Biochemist: Which surface does this 71-residue minibinder cover on its target, the DUF4268 domain-containing protein from Gammaproteobacteria?

The target sequence is: MKLKLYYSDGGKHPVLGQIYHQRQEFSGDLEVARYQRYLANTLTSIAQNIEDCDRILSKIKMFEEGKIKTLEVEGNDVDIFISNNFVQININVNEDWVGQEEGRFSLEEFKAVLSAWRKFLNLPETLSSEITTEL

The starting binder is: NDDDDEYILILINKIDEKVNIFMKLKRKLEEAEEEEEEEEEKEKIIREIIETRSAIIYYLQQLQEARAESQ

Structure prediction before any mutation:
Amino acid sequence: MKLKLYYSDGGKHPVLGQIYHQRQEFSGDLEVARYQRYLANTLTSIAQNIEDCDRILSKIKMFEEGKIKTLEVEGNDVDIFISNNFVQININVNEDWVGQEEGRFSLEEFKAVLSAWRKFLNLPETLSSEITTEL
Amino acid sequence: NDDDDEYILILINKIDEKVNIFMKLKRKLEEAEEEEEEEEEKEKIIREIIETRSAIIYYLQQLQEARAESQ
């Protein structure tokens, strides 16, 4: 699985001004569709800046150290639940995308994706900012 | 199909709601600046503006993707 992180031009919104869309493009695997639906949605909904990423990573560390038994993070109608070594992603605007096996990822893989995303968010918000990584 | 149309309508309504909130928050900040409110109060309003802007951008992206898939 290959992951490309970049900004696309979102145009000029009449209220918000110039918009850049945060993009996560998964490729090179049969499972791309579920990564694109669930993992990409999670990053753009609950981890939109470095502070969000650091908060989530810190909570994951506490979970791994046994300081907390479960972990829940939510935002923009997306939530994640961490228990054992799995992350369950729910996209609540569509009941067909809640509690699905396709929305379940290993904790190790989720951490790798979130860490790569944090590195990307540390780059300037421009069309030239890009990270490509192998998962 | 009817499921795609319903999802698109949900996204449009989410965006409209968030844009209204964003505009209300910007007015609230202008009032707080005019009344020389405490810095902590203004910072709270600014954080809410940033979060609301980010939510609108997220739903706009989801709407764009949903429309592309329905073609």
């Amino acid at each position: 699985m290959k992951l490309k992180l970049y900004y696309s031009d979102g145009g000029k919104h009449p209220v918000l001004g110039q918009i850049y869309h945060q993009r996560q493009e998964f490729s090179g695997d049969l499972e791309v569709a579920r990564y694109q639906r669930y993992l990409a949605n999670t990053l753009t909904s609950i981890a939109q800046n470095i502070e969000d990423c650091d908060r989530i990573l810190s909570k994951i560390k506490m979970f791994e150290e046994g300081k907390i038994k479960t972990l829940e993070v939510e935002g923009n109608d997306v939530d994640i639940f961490i228990s054992n070594n799995f992350v369950q992603i729910n996209i609540n605007v569509n009941e067909d995308w809640v509690g699905q096996e396709e929305g379940r990822f290993s904790l190790e893989e989720f951490k790798a994706v979130l860490s790569a995303w944090r590195k990307f968010l540390n780059l300037p918000e421009t069309l030239s900012s890009e990270i490509t990584t192998e998962l | 199909n009817d499921d795609d149309d319903e999802y698109i309508l949900i996204l449009i309504n989410k965006i409209d709601e968030k844009v209204n909130i964003f505009m209300k928050l910007k007015r609230k900040l202008e009032e707080a600046e005019e009344e020389e409110e405490e810095e902590e109060e203004k910072e709270k309003i600014i954080r809410e503006i940033i979060e609301t802007r980010s939510a609108i951008i997220y739903y706009l992206q989801q709407l764009q993707e949903a429309r592309a898939e329905s073609q």

Structural biologist: It covers a patch of loops, strand and helix. The binder's first helix lies against target loop residues Val15, Leu16 and Val93. Its second crosses the target strand bearing Ile19, His21 and Arg23, the helix bearing Thr44 and Ser45, and the loop bearing Asn76 and Asp77. All structures and binding outcomes here are computed predictions, not measurements.

Biochemist: What happens with the binder mutations Tyr7Arg, Ile50Arg, Ala55Asp and Gln61Ala?

Structural biologist: Predicted binding is improved, and this becomes the working design. Arg7 trades packing against target Trp97 for a salt bridge to Asp77, and Asp55 hydrogen-bonds to target Gln48 and Asn76. Ala61 keeps target His21 but gives up Gln22 and Arg23, while Arg50 has no stable partner. The new polar pairings may outweigh the lost bonds, but no mutation can be credited alone.

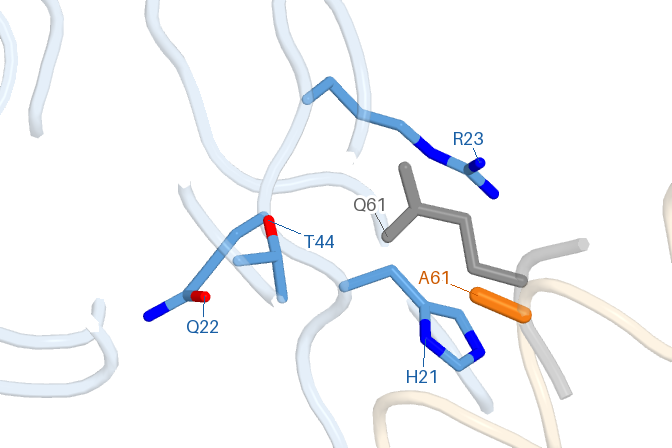
Gln61Ala beside target His21, Gln22, Arg23 and Thr44, with the old side chain gray, the new one orange and target residues blue. Dashes in these pictures mark polar contacts in a single prediction; the text goes by what most predictions agree on, which may be fewer bonds.

Biochemist: How about Tyr58Met with Tyr59Arg?

Structural biologist: The pair is predicted to impair binding. Tyr58 rests against target Thr44, Ser45 and Asn76 and hydrogen-bonds to Asp77, whereas methionine only grazes Thr44. Arg59 loses target Asn76, and binder Arg7 loses its contacts too. Flexible chains seem poor substitutes for these broad rings.

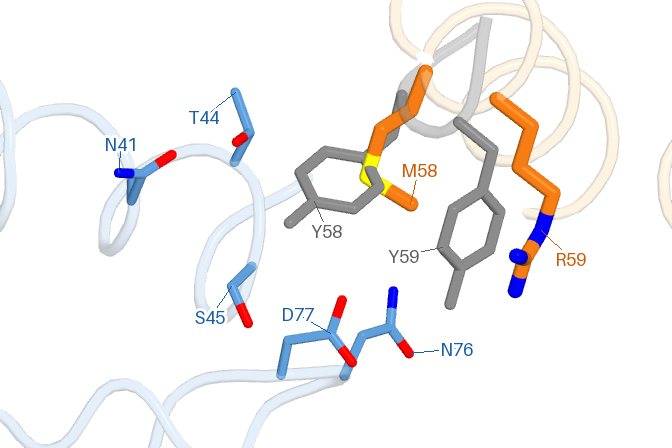
Tyr58Met and Tyr59Arg near target Thr44, Ser45, Asn76 and Asp77.

Biochemist: And Phe22Ile with Met23Ile?

Structural biologist: Predicted binding is reduced. Ile23 still meets target Val15, but Ile22 only brushes target Val15 and Leu16, which the phenylalanine covers. Isoleucine probably lacks the reach for this hydrophobic loop.

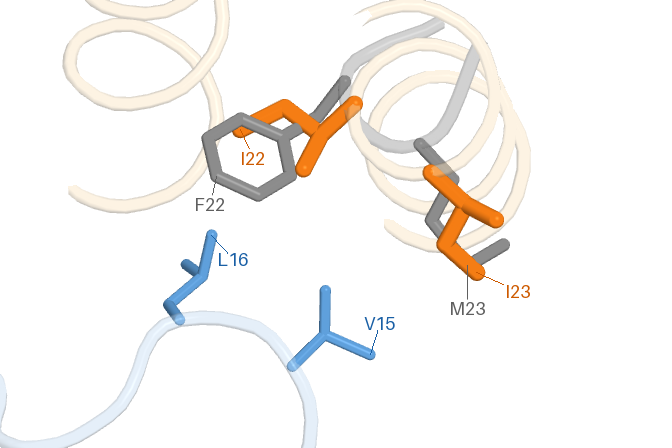
Phe22Ile and Met23Ile beside target Val15 and Leu16.

Biochemist: What do Arg53Ile, Asp55Leu, Tyr58Asn and Tyr59Asn do?

Structural biologist: They are predicted to be strongly deleterious, and the binder sits differently. Position 53 loses target Leu16 and Gln18, while the other three lose their contacts around target Asn76. Removing so many anchors together may explain the shift.

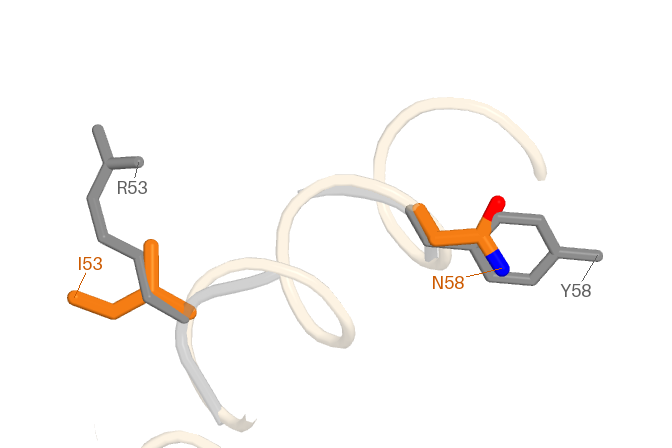
Tyr58Asn and Arg53Ile, with the old binder overlaid on the candidate.

Biochemist: What about Phe22Met and Ile57Phe?

Structural biologist: Predicted binding is greatly reduced. In the working design, Phe22 covers target Val15 and Leu16, and Ile57 sits on target Ile19. The candidate cannot be placed reliably, so crowding by the new ring is only a guess.

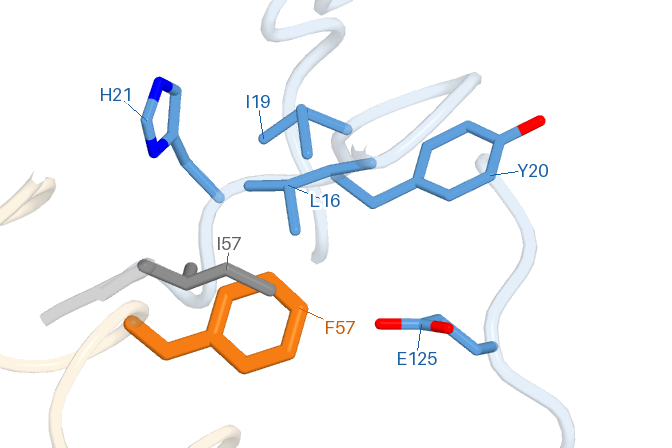
Ile57Phe with target Leu16, Ile19, Tyr20, His21 and Glu125.

Biochemist: How do Arg7Tyr, Ser54Pro, Asp55Ala and Ser70Ala fare?

Structural biologist: They are predicted to be neutral, so the working design stays. Tyr7 exchanges the salt bridge to target Asp77 for packing against Trp97. Ala55 loses its hydrogen bonds, Pro54 adds a backbone bond to target Gln48, and position 70 remains without a partner. Arg7 and Asp55 thus appear replaceable, at least in this combination.

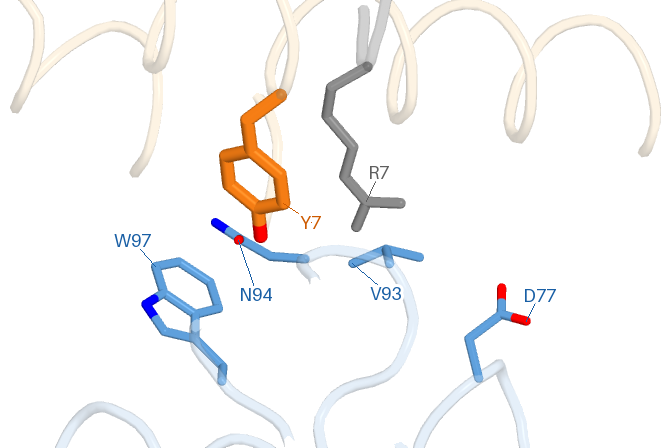
Arg7Tyr beside target Asp77, Val93, Asn94 and Trp97.

Biochemist: What about Lys18Asn, Val19Thr, Leu60Ser and Gln64Ala?

Structural biologist: These are predicted to be beneficial, and all four enter the working design. Thr19 keeps valine's contact with target Val15 and adds a hydrogen bond to His13. Ser60 bonds to target His21, which leucine only skims. Ala64 gives up a bond to target Arg23, and position 18 has no lasting contact either way. Small hydroxyl side chains plausibly suit the two histidines, though neither is tested alone.

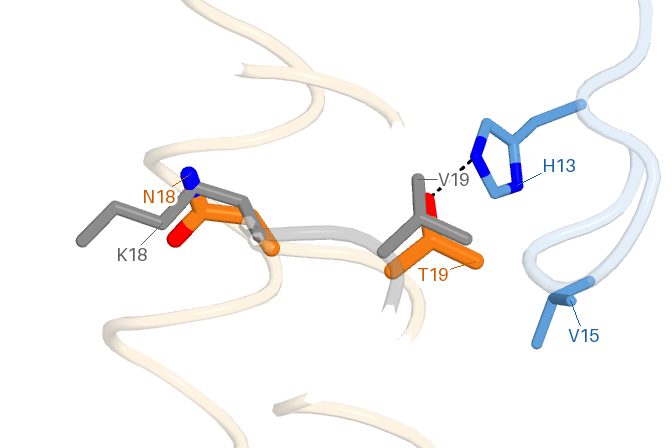
Val19Thr and Lys18Asn with target His13 and Val15.

Biochemist: And Arg53Tyr with Ala61Lys?

Structural biologist: That candidate is predicted to be harmful. Tyr53 keeps target Leu16 but loses the salt bridge that arginine now makes to Glu125. Lys61 gains hydrogen bonds to target Gln22 and Gln24, yet brings its positive charge close to Arg23. Either electrostatic change could be responsible.

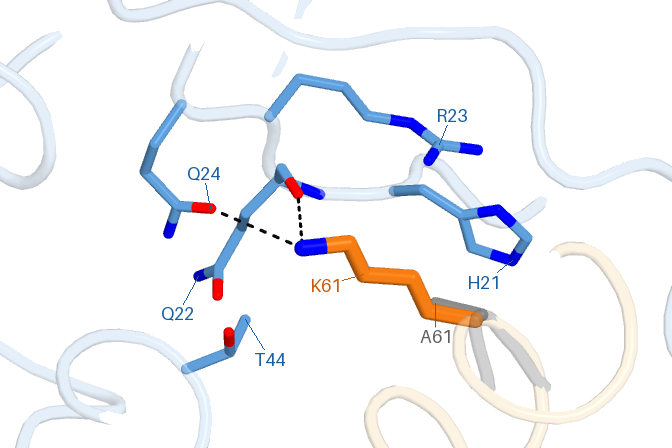
Ala61Lys among target His21, Gln22, Arg23, Gln24 and Thr44.

Biochemist: What comes of Ile15Gln, Met23Val, Tyr59Asn and Ser60Tyr?

Structural biologist: They are predicted to impair binding severely. Tyr60 leans on target His13 and Ile19 in place of serine's bond to His21. Gln15 gains a bond to target His13, but binder Thr19 loses its own. Val23 scarcely reaches target Val15, and Asn59 loses target Asn76. The new contacts apparently cannot repay these losses.

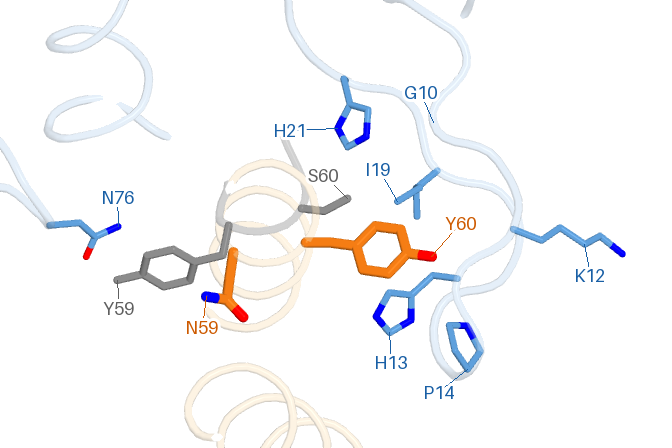
Ser60Tyr and Tyr59Asn near target His13, Ile19, His21 and Asn76.

Biochemist: How about Ser54Asn, Ser60Leu, Ala61Gln and Gln62Lys?

Structural biologist: Predicted binding is reduced. Gln61 bonds to the backbone of target Gln22, and Lys62 to target Asn41. However, Leu60 cannot hydrogen-bond to target His21, Asn54 loosens against target Gln48, and binder Thr19 and Ile56 both lose target His13. The histidine contacts may matter more than the added bonds.

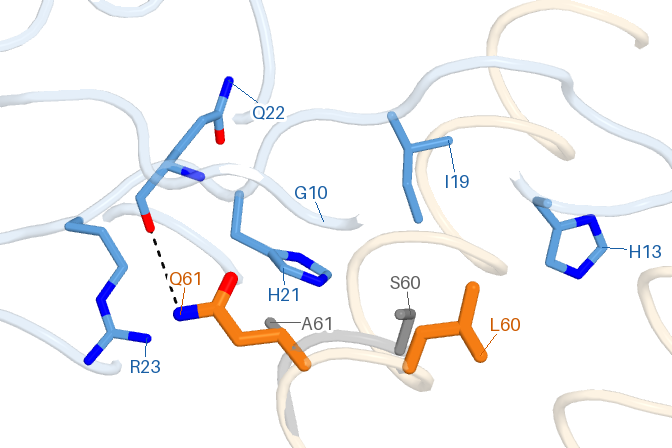
Ala61Gln and Ser60Leu with target His13, Ile19, His21 and Gln22.

Biochemist: What do Arg53Tyr, Tyr58Leu, Ser60Leu and Ala61Tyr give?

Structural biologist: The set is predicted to be very harmful, with no dependable placement. It removes the groups that bond to target Glu125, Asp77 and His21, a plausible cause, although the new contacts cannot be read.

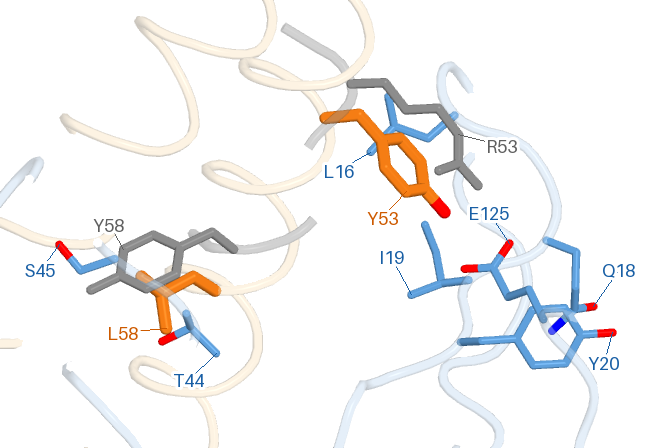
Tyr58Leu and Arg53Tyr with target Leu16, Thr44, Ser45 and Glu125.

Biochemist: And Thr19Tyr, Asp55Asn, Ile57Glu and Tyr59His?

Structural biologist: Predicted binding is sharply reduced, and the binder's position is uncertain. The original residues engage target His13, Val15, Ile19 and Asn76. Putting glutamate's charge against the target's hydrophobic Ile19 could be costly, as could replacing the compact threonine with a ring.

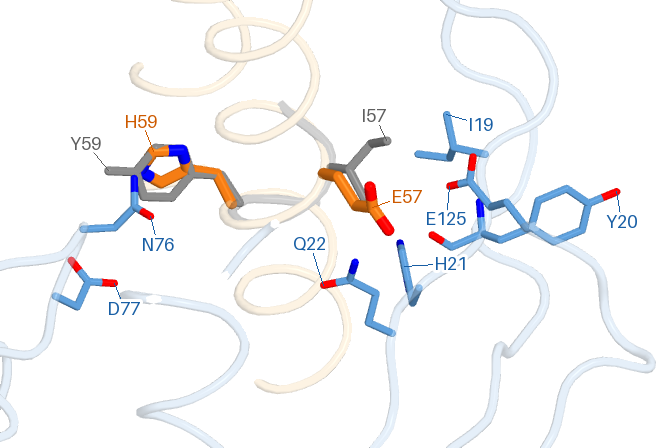
Ile57Glu and Tyr59His overlaid on the earlier pose, near target Ile19, His21, Asn76 and Asp77.

Biochemist: What about Ile56Tyr, Tyr58His, Ala61Leu and Gln62Leu?

Structural biologist: Together they are predicted to be highly deleterious, which their own contacts hardly explain. Tyr56 adds target Ile19, Leu61 adds target Arg23, and Leu62 settles against target Asn41. His58 still bonds to target Asp77, though it loses Asn76. Elsewhere, binder Thr19 loses target His13 and Val15, so the added bulk may dislodge that part of the first helix.

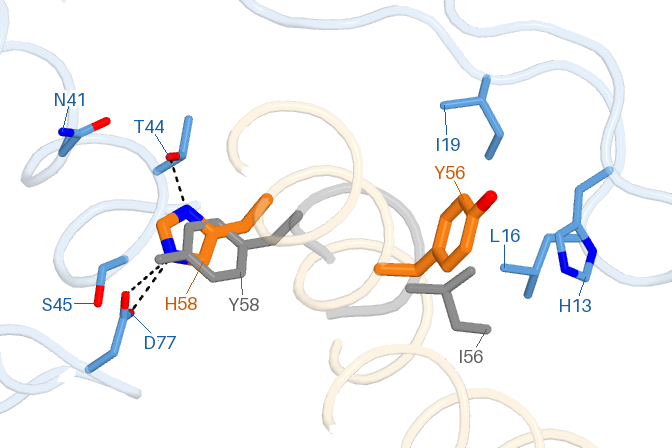
Tyr58His and Ile56Tyr near target His13, Leu16, Ile19, Thr44 and Asp77.

Biochemist: How do Thr19Gln, Phe22Gly, Ile56Tyr and Tyr58Val fare?

Structural biologist: They are predicted to impair binding greatly, leaving no trustworthy arrangement. Glycine removes the ring covering target Val15 and Leu16, and valine removes the one spanning target Thr44 and Asp77. Both binder helices probably lose support.

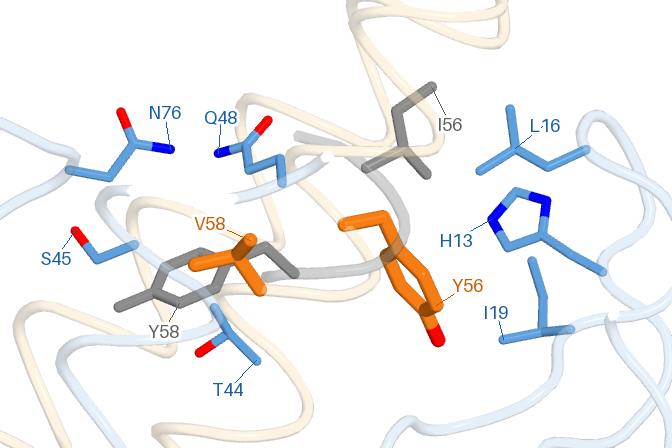
Tyr58Val and Ile56Tyr with target His13, Leu16, Thr44 and Ser45.

Biochemist: And Ile15Thr, Ile56Tyr, Ser60Phe and Ala61Asp?

Structural biologist: Predicted binding is much reduced, again without a reliable placement. In the working design, Ile15 grazes target His13, Ile56 meets target His13 and Leu16, and Ser60 and Ala61 meet target His21. Two rings and a charge may be more than that space accommodates.

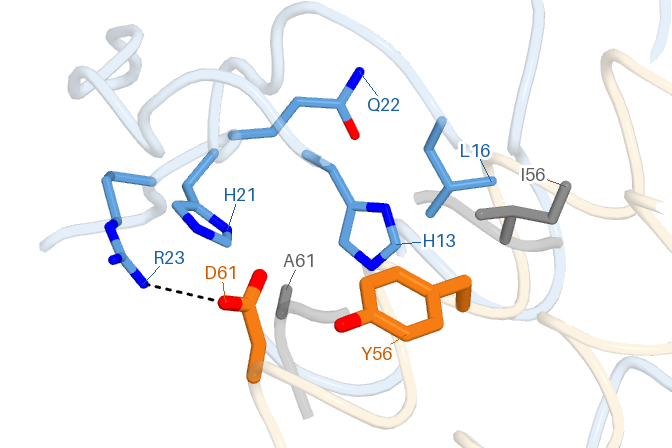
Ile56Tyr and Ala61Asp near target His13, Leu16, His21 and Arg23.

Biochemist: What happens with Phe22Tyr and Ser54Gly?

Structural biologist: The pair is predicted to be helpful and joins the working design. Tyr22 covers target Val15 and Leu16 just as phenylalanine does, while Gly54 has less contact with target Gln48 than serine. The aromatic packing survives, but the contacts do not explain the gain.

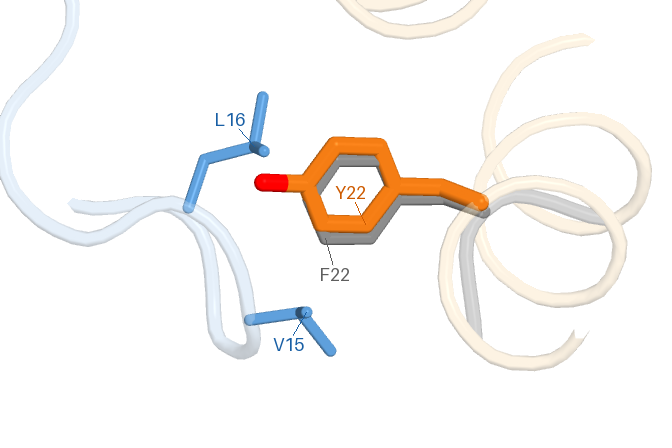
Phe22Tyr beside target Val15 and Leu16.

Biochemist: How about Arg53Asn, Gly54Ile, Tyr59Asp and Ser60Thr?

Structural biologist: This candidate is predicted to be strongly deleterious, and it adopts another pose. None of the new residues holds the target, so these positions lose target Leu16, Glu125, Asn76 and His21. With the whole binder moved, the modest change from serine to threonine cannot be judged separately.

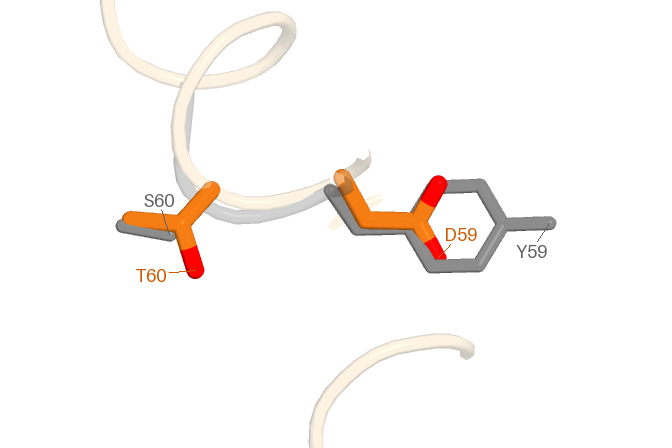
Ser60Thr and Tyr59Asp, with the old binder overlaid on the candidate.

Biochemist: What do Thr19Ser, Arg53Lys, Ile57Phe and Ala61Phe do?

Structural biologist: Predicted binding is greatly reduced, and no clear docking emerges. Serine and lysine retain the kinds of chemistry used at target His13 and Glu125. Suspicion therefore falls on the two rings replacing smaller residues against target Ile19 and His21, though nothing isolates them.

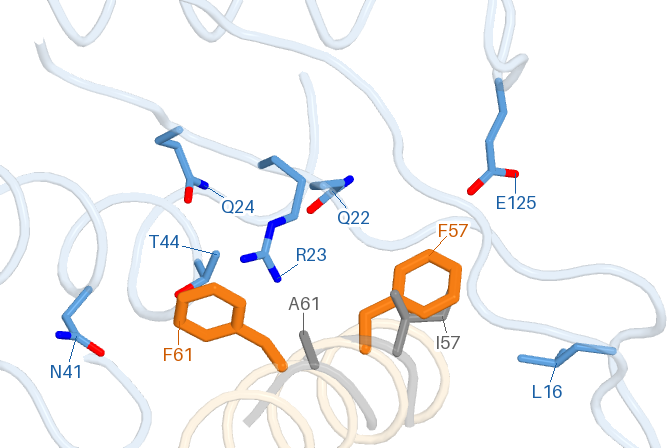
Ile57Phe and Ala61Phe with target Leu16, Gln22, Arg23, Asn41 and Thr44.

Biochemist: And Arg50Glu, Ser60Leu, Ala61Gln and Ala64Glu?

Structural biologist: They are predicted to be very harmful. Glu64 gains a salt bridge to target Arg23, and Gln61 a bond to the backbone of target Gln22. But Glu50 puts a negative charge near target Glu51, Leu60 loses the bond to target His21, and binder Thr19 and Ile56 lose target His13. Repulsion may compound the loss of the histidine contacts.

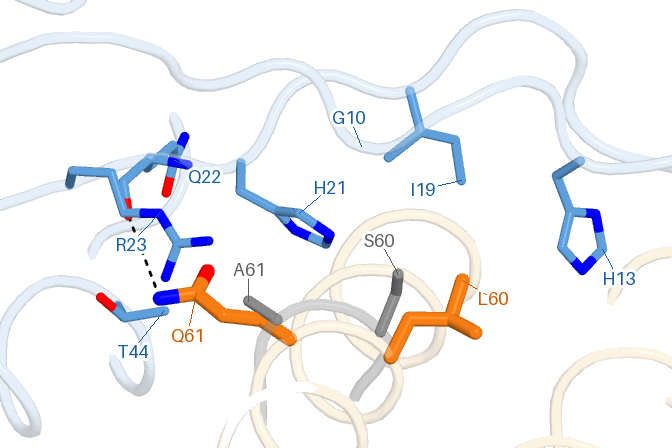
Ala61Gln and Ser60Leu near target His13, His21, Gln22 and Arg23.

Biochemist: Which design is best overall?

Structural biologist: The working design carrying Tyr7Arg, Lys18Asn, Val19Thr, Phe22Tyr, Ile50Arg, Ser54Gly, Ala55Asp, Leu60Ser, Gln61Ala and Gln64Ala. Its predicted binding is greatly improved over the start, and its interface is modelled with confidence.

Its sequence is: NDDDDERILILINKIDENTNIYMKLKRKLEEAEEEEEEEEEKEKIIREIRETRGDIIYYSAQLAEARAESQ

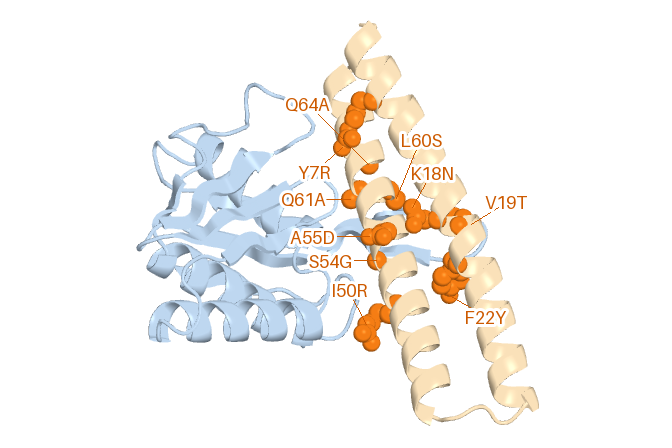
The final complex, with the target pale blue, the binder pale orange and side chains that differ from the start as orange spheres.

Biochemist: So what does this target want from a binder?

Structural biologist: Because mutations come in groups, preferences at single positions are inferences. On the binder's first helix, the predictions favor threonine at 19, whose hydroxyl bonds to target His13 while it still packs against Val15. They also favor an aromatic ring at 22 over target Val15 and Leu16, with binder Met23 alongside.

On the second helix, they favor arginine at 53, which both lies against target Leu16 and pairs with Glu125, and isoleucines at 56 and 57 against target Leu16 and Ile19. Tyrosines at 58 and 59 cover the target surface formed by Thr44, Ser45, Asn76 and Asp77. Beside target His21, small residues do best: serine at 60 and alanine at 61. Binder Arg7 and Asp55 add polar links to target Asp77 and Asn76 but appear replaceable.

The predictions disfavor candidates that put larger side chains at binder positions 56, 57, 60 or 61, strip the rings from 22, 58 or 59, or set like charges beside target Arg23 or Glu51. Even with extra contacts elsewhere, predicted binding falls whenever binder Thr19 loses its hold on target His13.